# Nanobody substitutions at a bacterial dehydratase surface

The site on this bacterial dehydratase spans loops, helices and a stretch of strand, with oily side chains lying among polar and charged ones. A binder has to shield the former from water without stranding the latter. Here the binder is a nanobody (VHH), and both the complexes and the binding outcomes come from computation, not measurement.

Target sequence: MPGPGKTFDELSLGQVFLGGPRHVSRADIATFATVSGDHTALHCDDAYAATTPFRGVVAHGVLNLAVATGLAYDTGAFEGTVLAVRSMDVRFDRPVRPGDELRLRLKVLELDQRPKPDRGRVAFDVQLKNQEGRVVLSGRWSLLIRRQSG

Starting nanobody: QVQLVESGGGSVQAGGSLRLSCAASGSISSFKWMAWFRQAPGKGREGVAVILEDPFSYDAVKGRFTISQDNAKNTLYLQMNSLKPEDTAMYYCAAQDEFSFFFGDDFSAEVAYWGQGTQVTVSS

Backbone model:
């Protein structure tokens, strides 16, 4: 049984999916440092980070990407229908601080013109915005998405 | 093809003030950050102040120098007050259109675009 997500045949150019909000906490940053092994002082050392132009610890860029993928899952658009993530192009546009609230927008940019019987490639424009409406992460995600059976 | 052109340098007595300007050929709002660096004779280039969202001044000039920008005029400023002879240096405008995580005492490697510099000379 296919999941409740969108199949390739149910997607249209320009279609938008919205995810969020999701708060990023100091505890999230500490947990991600442990999971990733990335203990860079800017993310983990309050005394050091306070002396930088950031004036405090900021989230790892990759944590923000991980949050974006979780927000994508929460849209419901991909449950049971994503076969693979082909690639992700990611730009880290602004720092994310403890307490920031993030929201995701995905927009269908491209649909495979000659999909296989069981799947099609889809490219999404990705924007992750903070509570002030500013883009903190942007990119382009390429996915393989299940098609409807005949 | 961003061009940065500094002006406002000159000679001033200790305790005086100067305001440096940096005119950009493109929109400065597209940069992720802008900064002022300086290089005294026989010394390495050092960061003086940087602006990401908010201005930040490094310890040697904290409380005396303030970085600011005017997006409408496409201009970055450095207000220099209470000048000391040790502030004598060539001052450089700097910009980056990519996000940077490293802003130690010497972050010149993070700079994408440099101005040609303007001389500030402070006499005792």

Residues are numbered sequentially along each chain, not by an antibody scheme. Substitutions are always in the binder, and each design is compared with its parent, the best design up to that point.

## 1. p.Lys32Met

This substitution replaces a positive CDR1 side chain with an uncharged one. The starting nanobody cannot be placed reliably on the target, so Lys32 has no known partners. The design ranks lower and is dropped. Its position is also unresolved, leaving no contacts to explain the result.

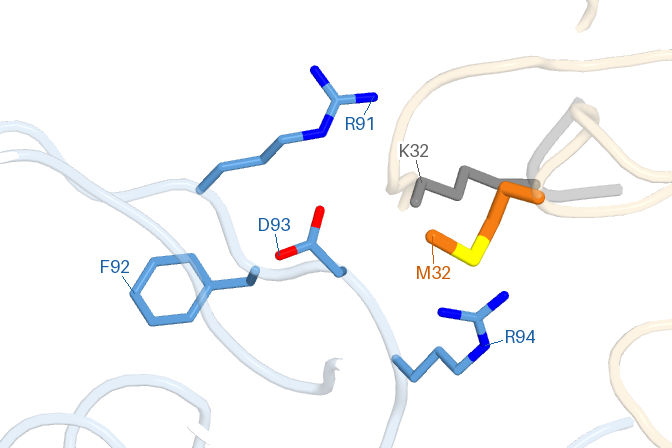
Binder p.Lys32Met near target Arg91, Phe92, Asp93 and Arg94, with the old side chain gray, the new one orange and target residues blue. The close-ups each come from a single predicted structure, whose polar contacts are dashed; the text counts only contacts that most of the models share.

## 2. p.Glu53Asn and p.Tyr58Phe

CDR2 loses a negative charge and a hydroxyl, from residues with no established contacts. Predicted binding is reduced, and the parent stays. The model again settles on no dependable arrangement, and the two effects cannot be separated.

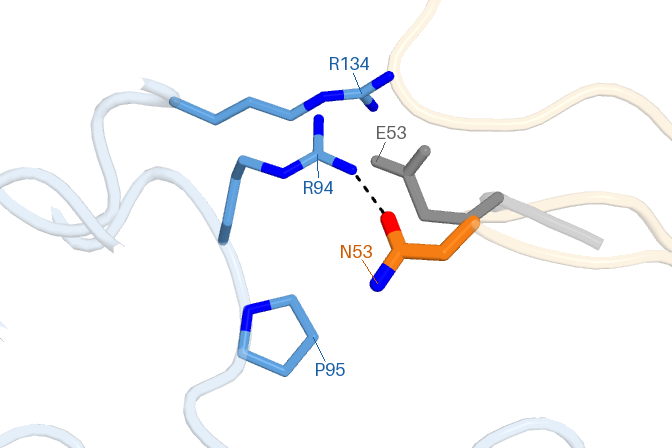
Binder p.Glu53Asn near target Arg94, Pro95 and Arg134.

## 3. p.Glu53Asn and p.Phe103Ser

The same CDR2 substitution now accompanies a small polar residue in place of a CDR3 ring, whose partners are also unknown. This design ranks worse and is set aside. Its placement remains uncertain. Losing Glu53 could be a cost shared with design 2, but neither design isolates it.

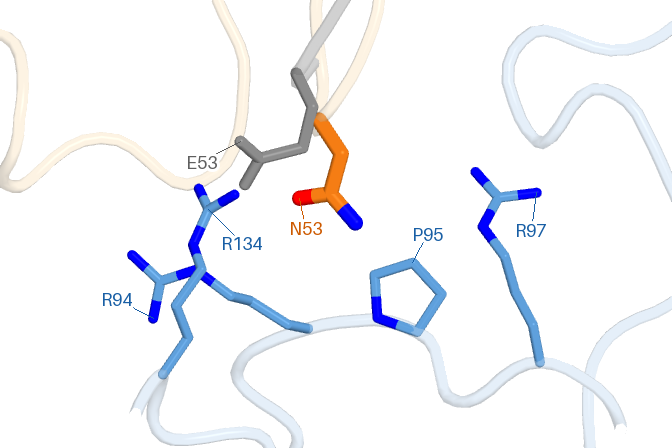
Binder p.Glu53Asn near target Arg94, Pro95, Arg97 and Arg134.

## 4. p.Phe99His, p.Ser100Asn and p.Phe103Ala

These substitutions make CDR3 less hydrophobic, at positions with no assignable contacts in the parent. Computed binding goes down, so none is kept. Lost nonpolar surface may matter, though no trustworthy complex emerges to support that idea.

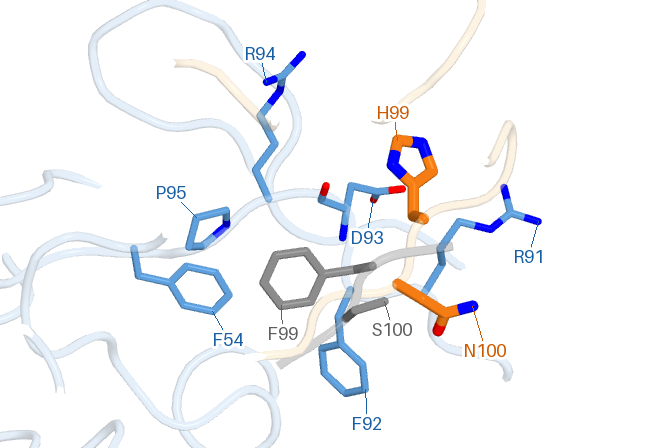
Binder p.Phe99His and p.Ser100Asn beside target Phe54 and the stretch from Arg91 to Pro95.

## 5. p.Asp97Glu and p.Phe101Tyr

In CDR3, an acidic side chain lengthens and a ring gains a hydroxyl. Neither old residue has a defined place on the target. The design ranks far higher and becomes the parent.

The complex now takes a credible shape, with Tyr101 against target Leu42, Phe54 and Val58, while Glu97 makes no consistent contact. An aromatic ring suits that hydrophobic patch, but phenylalanine offers one too, so packing alone does not explain the gain. The credit belongs to the pair.

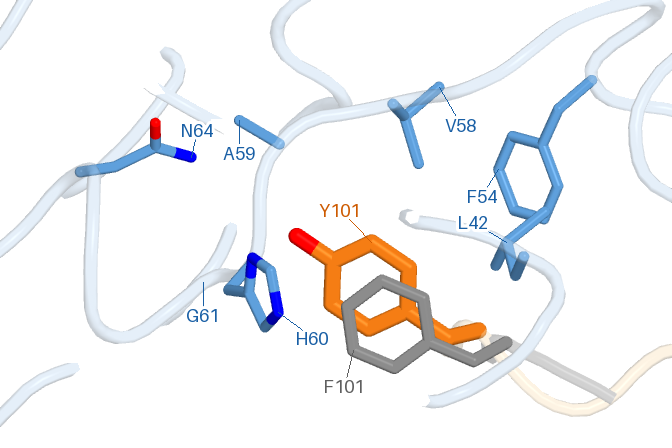
Binder p.Phe101Tyr among target Leu42, Phe54, Val58, Ala59, His60, Gly61 and Asn64.

## 6. p.Phe99Ala

Phe99 of CDR3 lies against target Phe54 and the run of Phe92, Asp93, Arg94 and Pro95. Cutting it to alanine is predicted to weaken binding greatly, and the parent stands. The binder no longer has a reliable position. A methyl group probably cannot fill the space where the ring bridges two target segments.

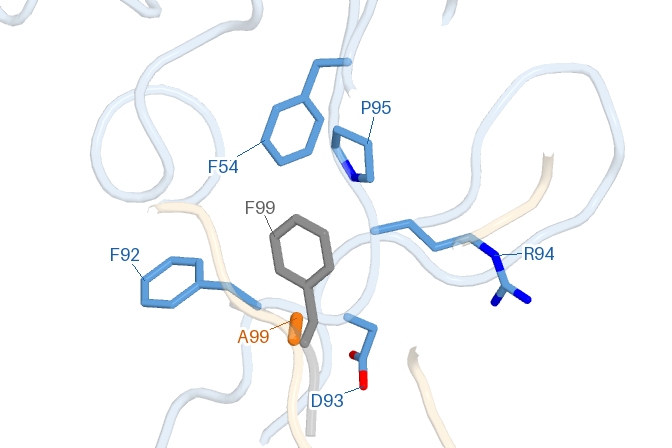
Binder p.Phe99Ala beside target Phe54, Phe92, Asp93, Arg94 and Pro95.

## 7. p.Ser57Thr, p.Phe102Ile and p.Phe103Val

All the incoming residues are beta-branched. In the parent, Ser57 of CDR2 and Phe102 of CDR3 have no lasting contacts, while Phe103 rests on target Pro53 and Phe54. Predicted binding is improved, and all three are carried forward.

Thr57 still has no regular partner, Ile102 grazes target Pro53 and Phe54, and Val103 sits against target Leu42 and Thr52. Smaller hydrophobic side chains may let CDR3 fit more comfortably, although no single substitution can be credited.

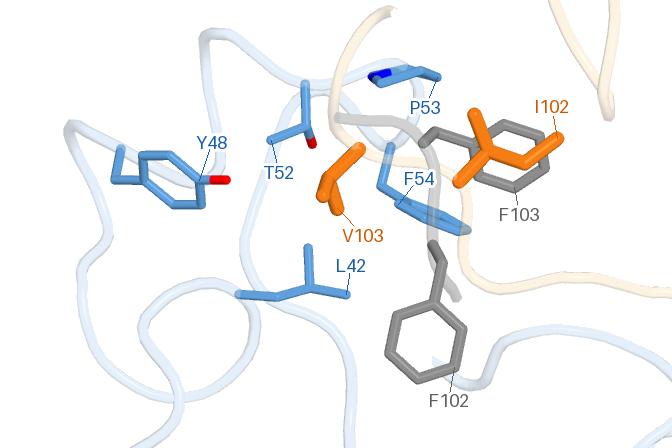
Binder p.Phe103Val and p.Phe102Ile near target Leu42, Tyr48, Thr52, Pro53 and Phe54.

## 8. p.Glu53Phe

Glu53 in CDR2 forms a salt bridge with target Arg97 and leans on target Pro95. With phenylalanine here, computed binding goes down sharply, so glutamate stays. The new ring only brushes Arg97. The likely cost is the lost charge pairing, along with the packing against Pro95.

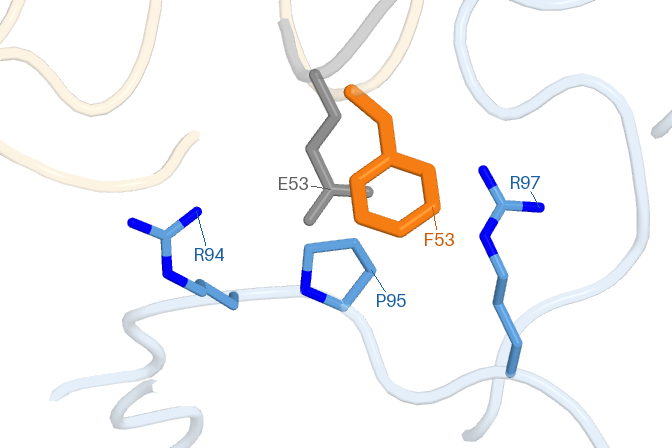
Binder p.Glu53Phe beside target Arg94, Pro95 and Arg97.

## 9. p.Phe56Asn

The CDR2 ring of Phe56 covers target Thr51, Thr52 and Pro53. The asparagine design ranks far worse and is discarded. Its docking becomes uncertain, plausibly because a small amide cannot replace a broad nonpolar face against proline and threonine carbons.

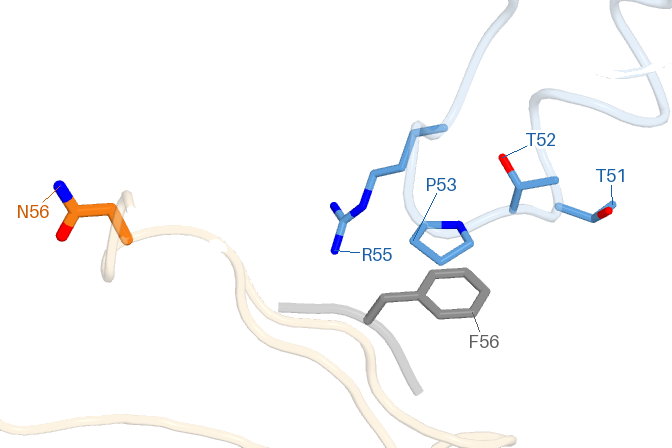
Binder p.Phe56Asn, laid onto the parent's pose, beside target Thr51, Thr52, Pro53 and Arg55.

## 10. p.Tyr58Glu, p.Ser100Gln and p.Tyr101Gly

Tyr58 lightly touches target Pro53, Ser100 skims target Phe54, and Tyr101 nestles against target Leu42, Phe54 and Val58. Predicted binding is greatly reduced, and the parent is retained. No convincing complex forms in the model. Removing the Tyr101 side chain is the obvious suspect, but the other substitutions may contribute.

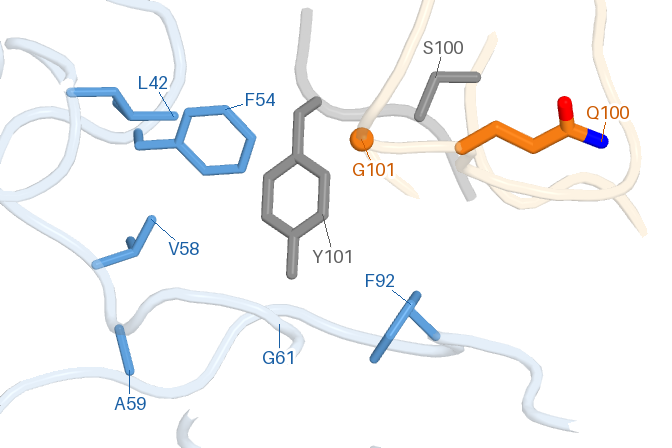
Binder p.Tyr101Gly and p.Ser100Gln, laid onto the parent's pose, near target Leu42, Phe54, Val58, Ala59, Gly61 and Phe92.

## 11. p.Phe99Leu and p.Ser100Lys

Leucine replaces the ring spanning target Phe54 and Phe92 through Pro95, while lysine replaces a serine in slight contact with Phe54. The design ranks much lower and is not kept. Its placement is unreliable, as with alanine at position 99. Hydrophobicity without a flat ring may be insufficient, though added positive charge near an arginine-rich surface could also hurt.

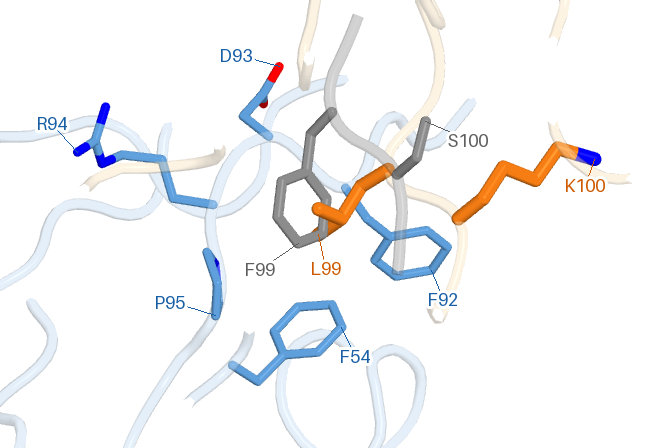
Binder p.Phe99Leu and p.Ser100Lys beside target Phe54, Phe92, Asp93, Arg94 and Pro95.

## 12. p.Asp54Glu and p.Val103Pro

Asp54 of CDR2 just reaches target Arg55, and Val103 lies against target Leu42 and Thr52. Together the substitutions are predicted to weaken binding substantially, so neither is adopted.

Glu54 gains a salt bridge to Arg55, but Pro103 leaves Leu42 and makes only glancing contact with target Tyr48 and Thr52. Proline restricts the backbone and lacks an amide hydrogen, so it may distort CDR3. A new salt bridge does not guarantee a better design.

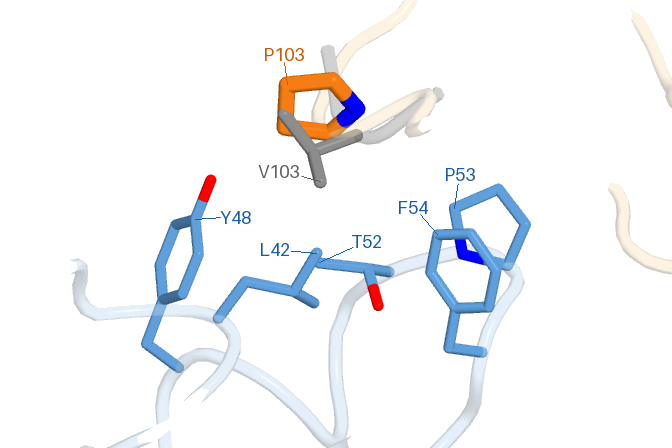
Binder p.Val103Pro near target Leu42, Tyr48, Thr52, Pro53 and Phe54.

## 13. p.Phe56Leu, p.Tyr58His and p.Val103Gly

Each side chain shrinks: Phe56 on target Thr51 through Pro53, Tyr58 at the edge of Pro53, and Val103 on target Leu42 and Thr52. Computed binding falls steeply, and the parent is unchanged. The model cannot position this variant dependably. Lost packing in both CDR2 and CDR3 is a reasonable explanation, though the shares are unknown.

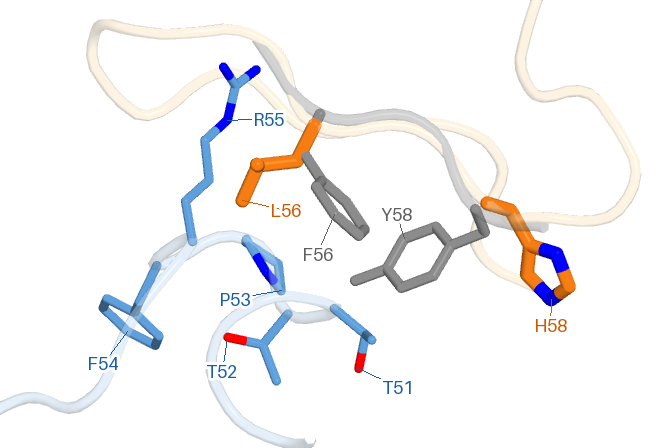
Binder p.Phe56Leu and p.Tyr58His, laid onto the parent's pose, beside the target stretch from Thr51 to Arg55.

## 14. p.Asp105Gly

Asp105 in CDR3 has no persistent contact with the target. Replacing it with glycine gives a design that ranks better and takes over as parent.

Gly105 makes a backbone hydrogen bond to target Tyr48, perhaps because glycine allows a turn that aspartate disfavors. The wider interface shifts too. Binder Asp54 and Phe56 now press against target Arg55, and Tyr58 against target Pro53. Meanwhile, Tyr101 loses its packing with target Phe54, as does Val103 with target Thr52.

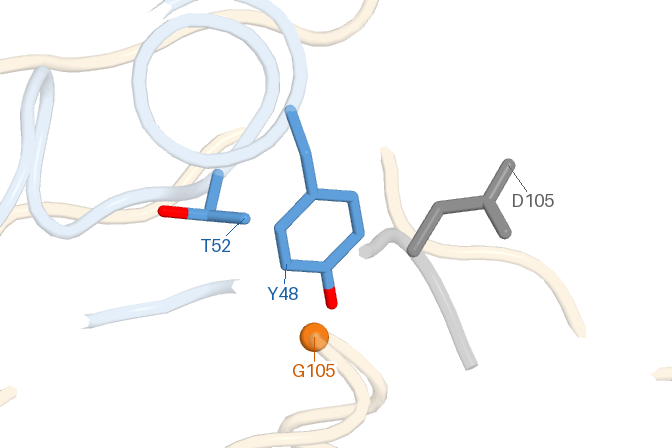
Binder p.Asp105Gly near target Tyr48 and Thr52, with the old binder laid onto the new pose.

## 15. p.Tyr101Phe

In this parent, Tyr101 contacts target His43, Val58, Gly61 and Phe92 and hydrogen-bonds to target Asn64. Removing its hydroxyl reduces predicted binding, so tyrosine stays.

Phe101 keeps those packing partners and adds target Leu42, but cannot bond to Asn64. The hydrogen bond thus appears to be worth more than the added packing, and it may help explain design 5.

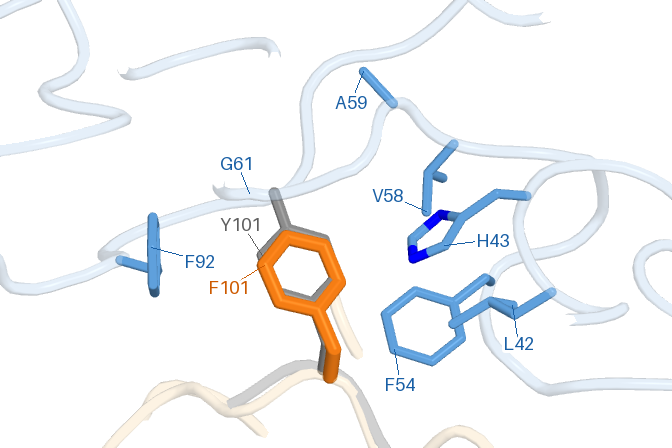
Binder p.Tyr101Phe among target Leu42, His43, Phe54, Val58, Ala59, Gly61 and Phe92.

## The resulting nanobody

Design 14 is the best overall, carrying p.Ser57Thr, p.Asp97Glu, p.Phe101Tyr, p.Phe102Ile, p.Phe103Val and p.Asp105Gly. It ranks far higher than the start, although confidence in its modeled interface is only moderate.

Final sequence: QVQLVESGGGSVQAGGSLRLSCAASGSISSFKWMAWFRQAPGKGREGVAVILEDPFTYDAVKGRFTISQDNAKNTLYLQMNSLKPEDTAMYYCAAQEEFSYIVGGDFSAEVAYWGQGTQVTVSS

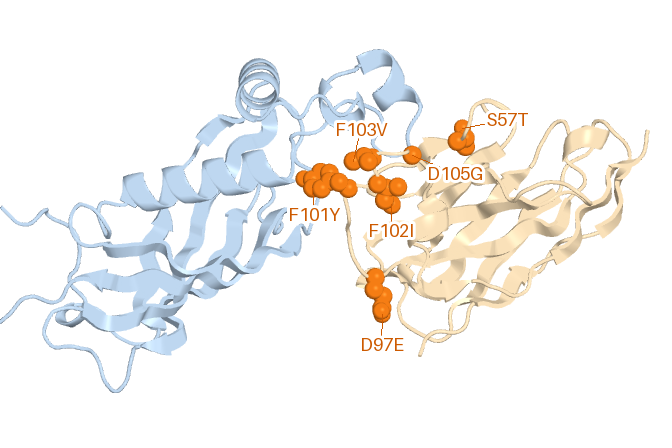
The final complex, with the target pale blue, the binder pale orange and side chains that differ from the start as orange spheres.

## What the predictions favor

The predictions favor aromatic anchors at three binder positions. Phe99 bridges target Phe54 and the Phe92 to Pro95 segment, and Phe56 covers target Thr51 through Pro53 and Arg55. Tyr101 adds a hydroxyl for target Asn64 to its packing. Binder Val50, Leu52, Tyr58 and Phe107 complete the cover over target Pro53 and Phe54.

The target's arginines suit acidic partners. Binder Glu53 pairs with Arg94 and Arg97, and Glu98 with Arg91, though position 98 is untested. Binder Lys32 sits near the like-charged Arg94, yet methionine there ranks lower in the starting background.

Further along CDR3, the models favor a compact, flexible stretch. Val103 meets target Thr40 and Leu42, while the backbone of Val103, Gly104 and Gly105 hydrogen-bonds to target Tyr48.

On these predictions, avoid shrinking the aromatic anchors, removing the Tyr101 hydroxyl or trading away the charge of Glu53. Lysine at 100 and proline or glycine at 103 also look unfavorable, though each is tried only alongside other substitutions.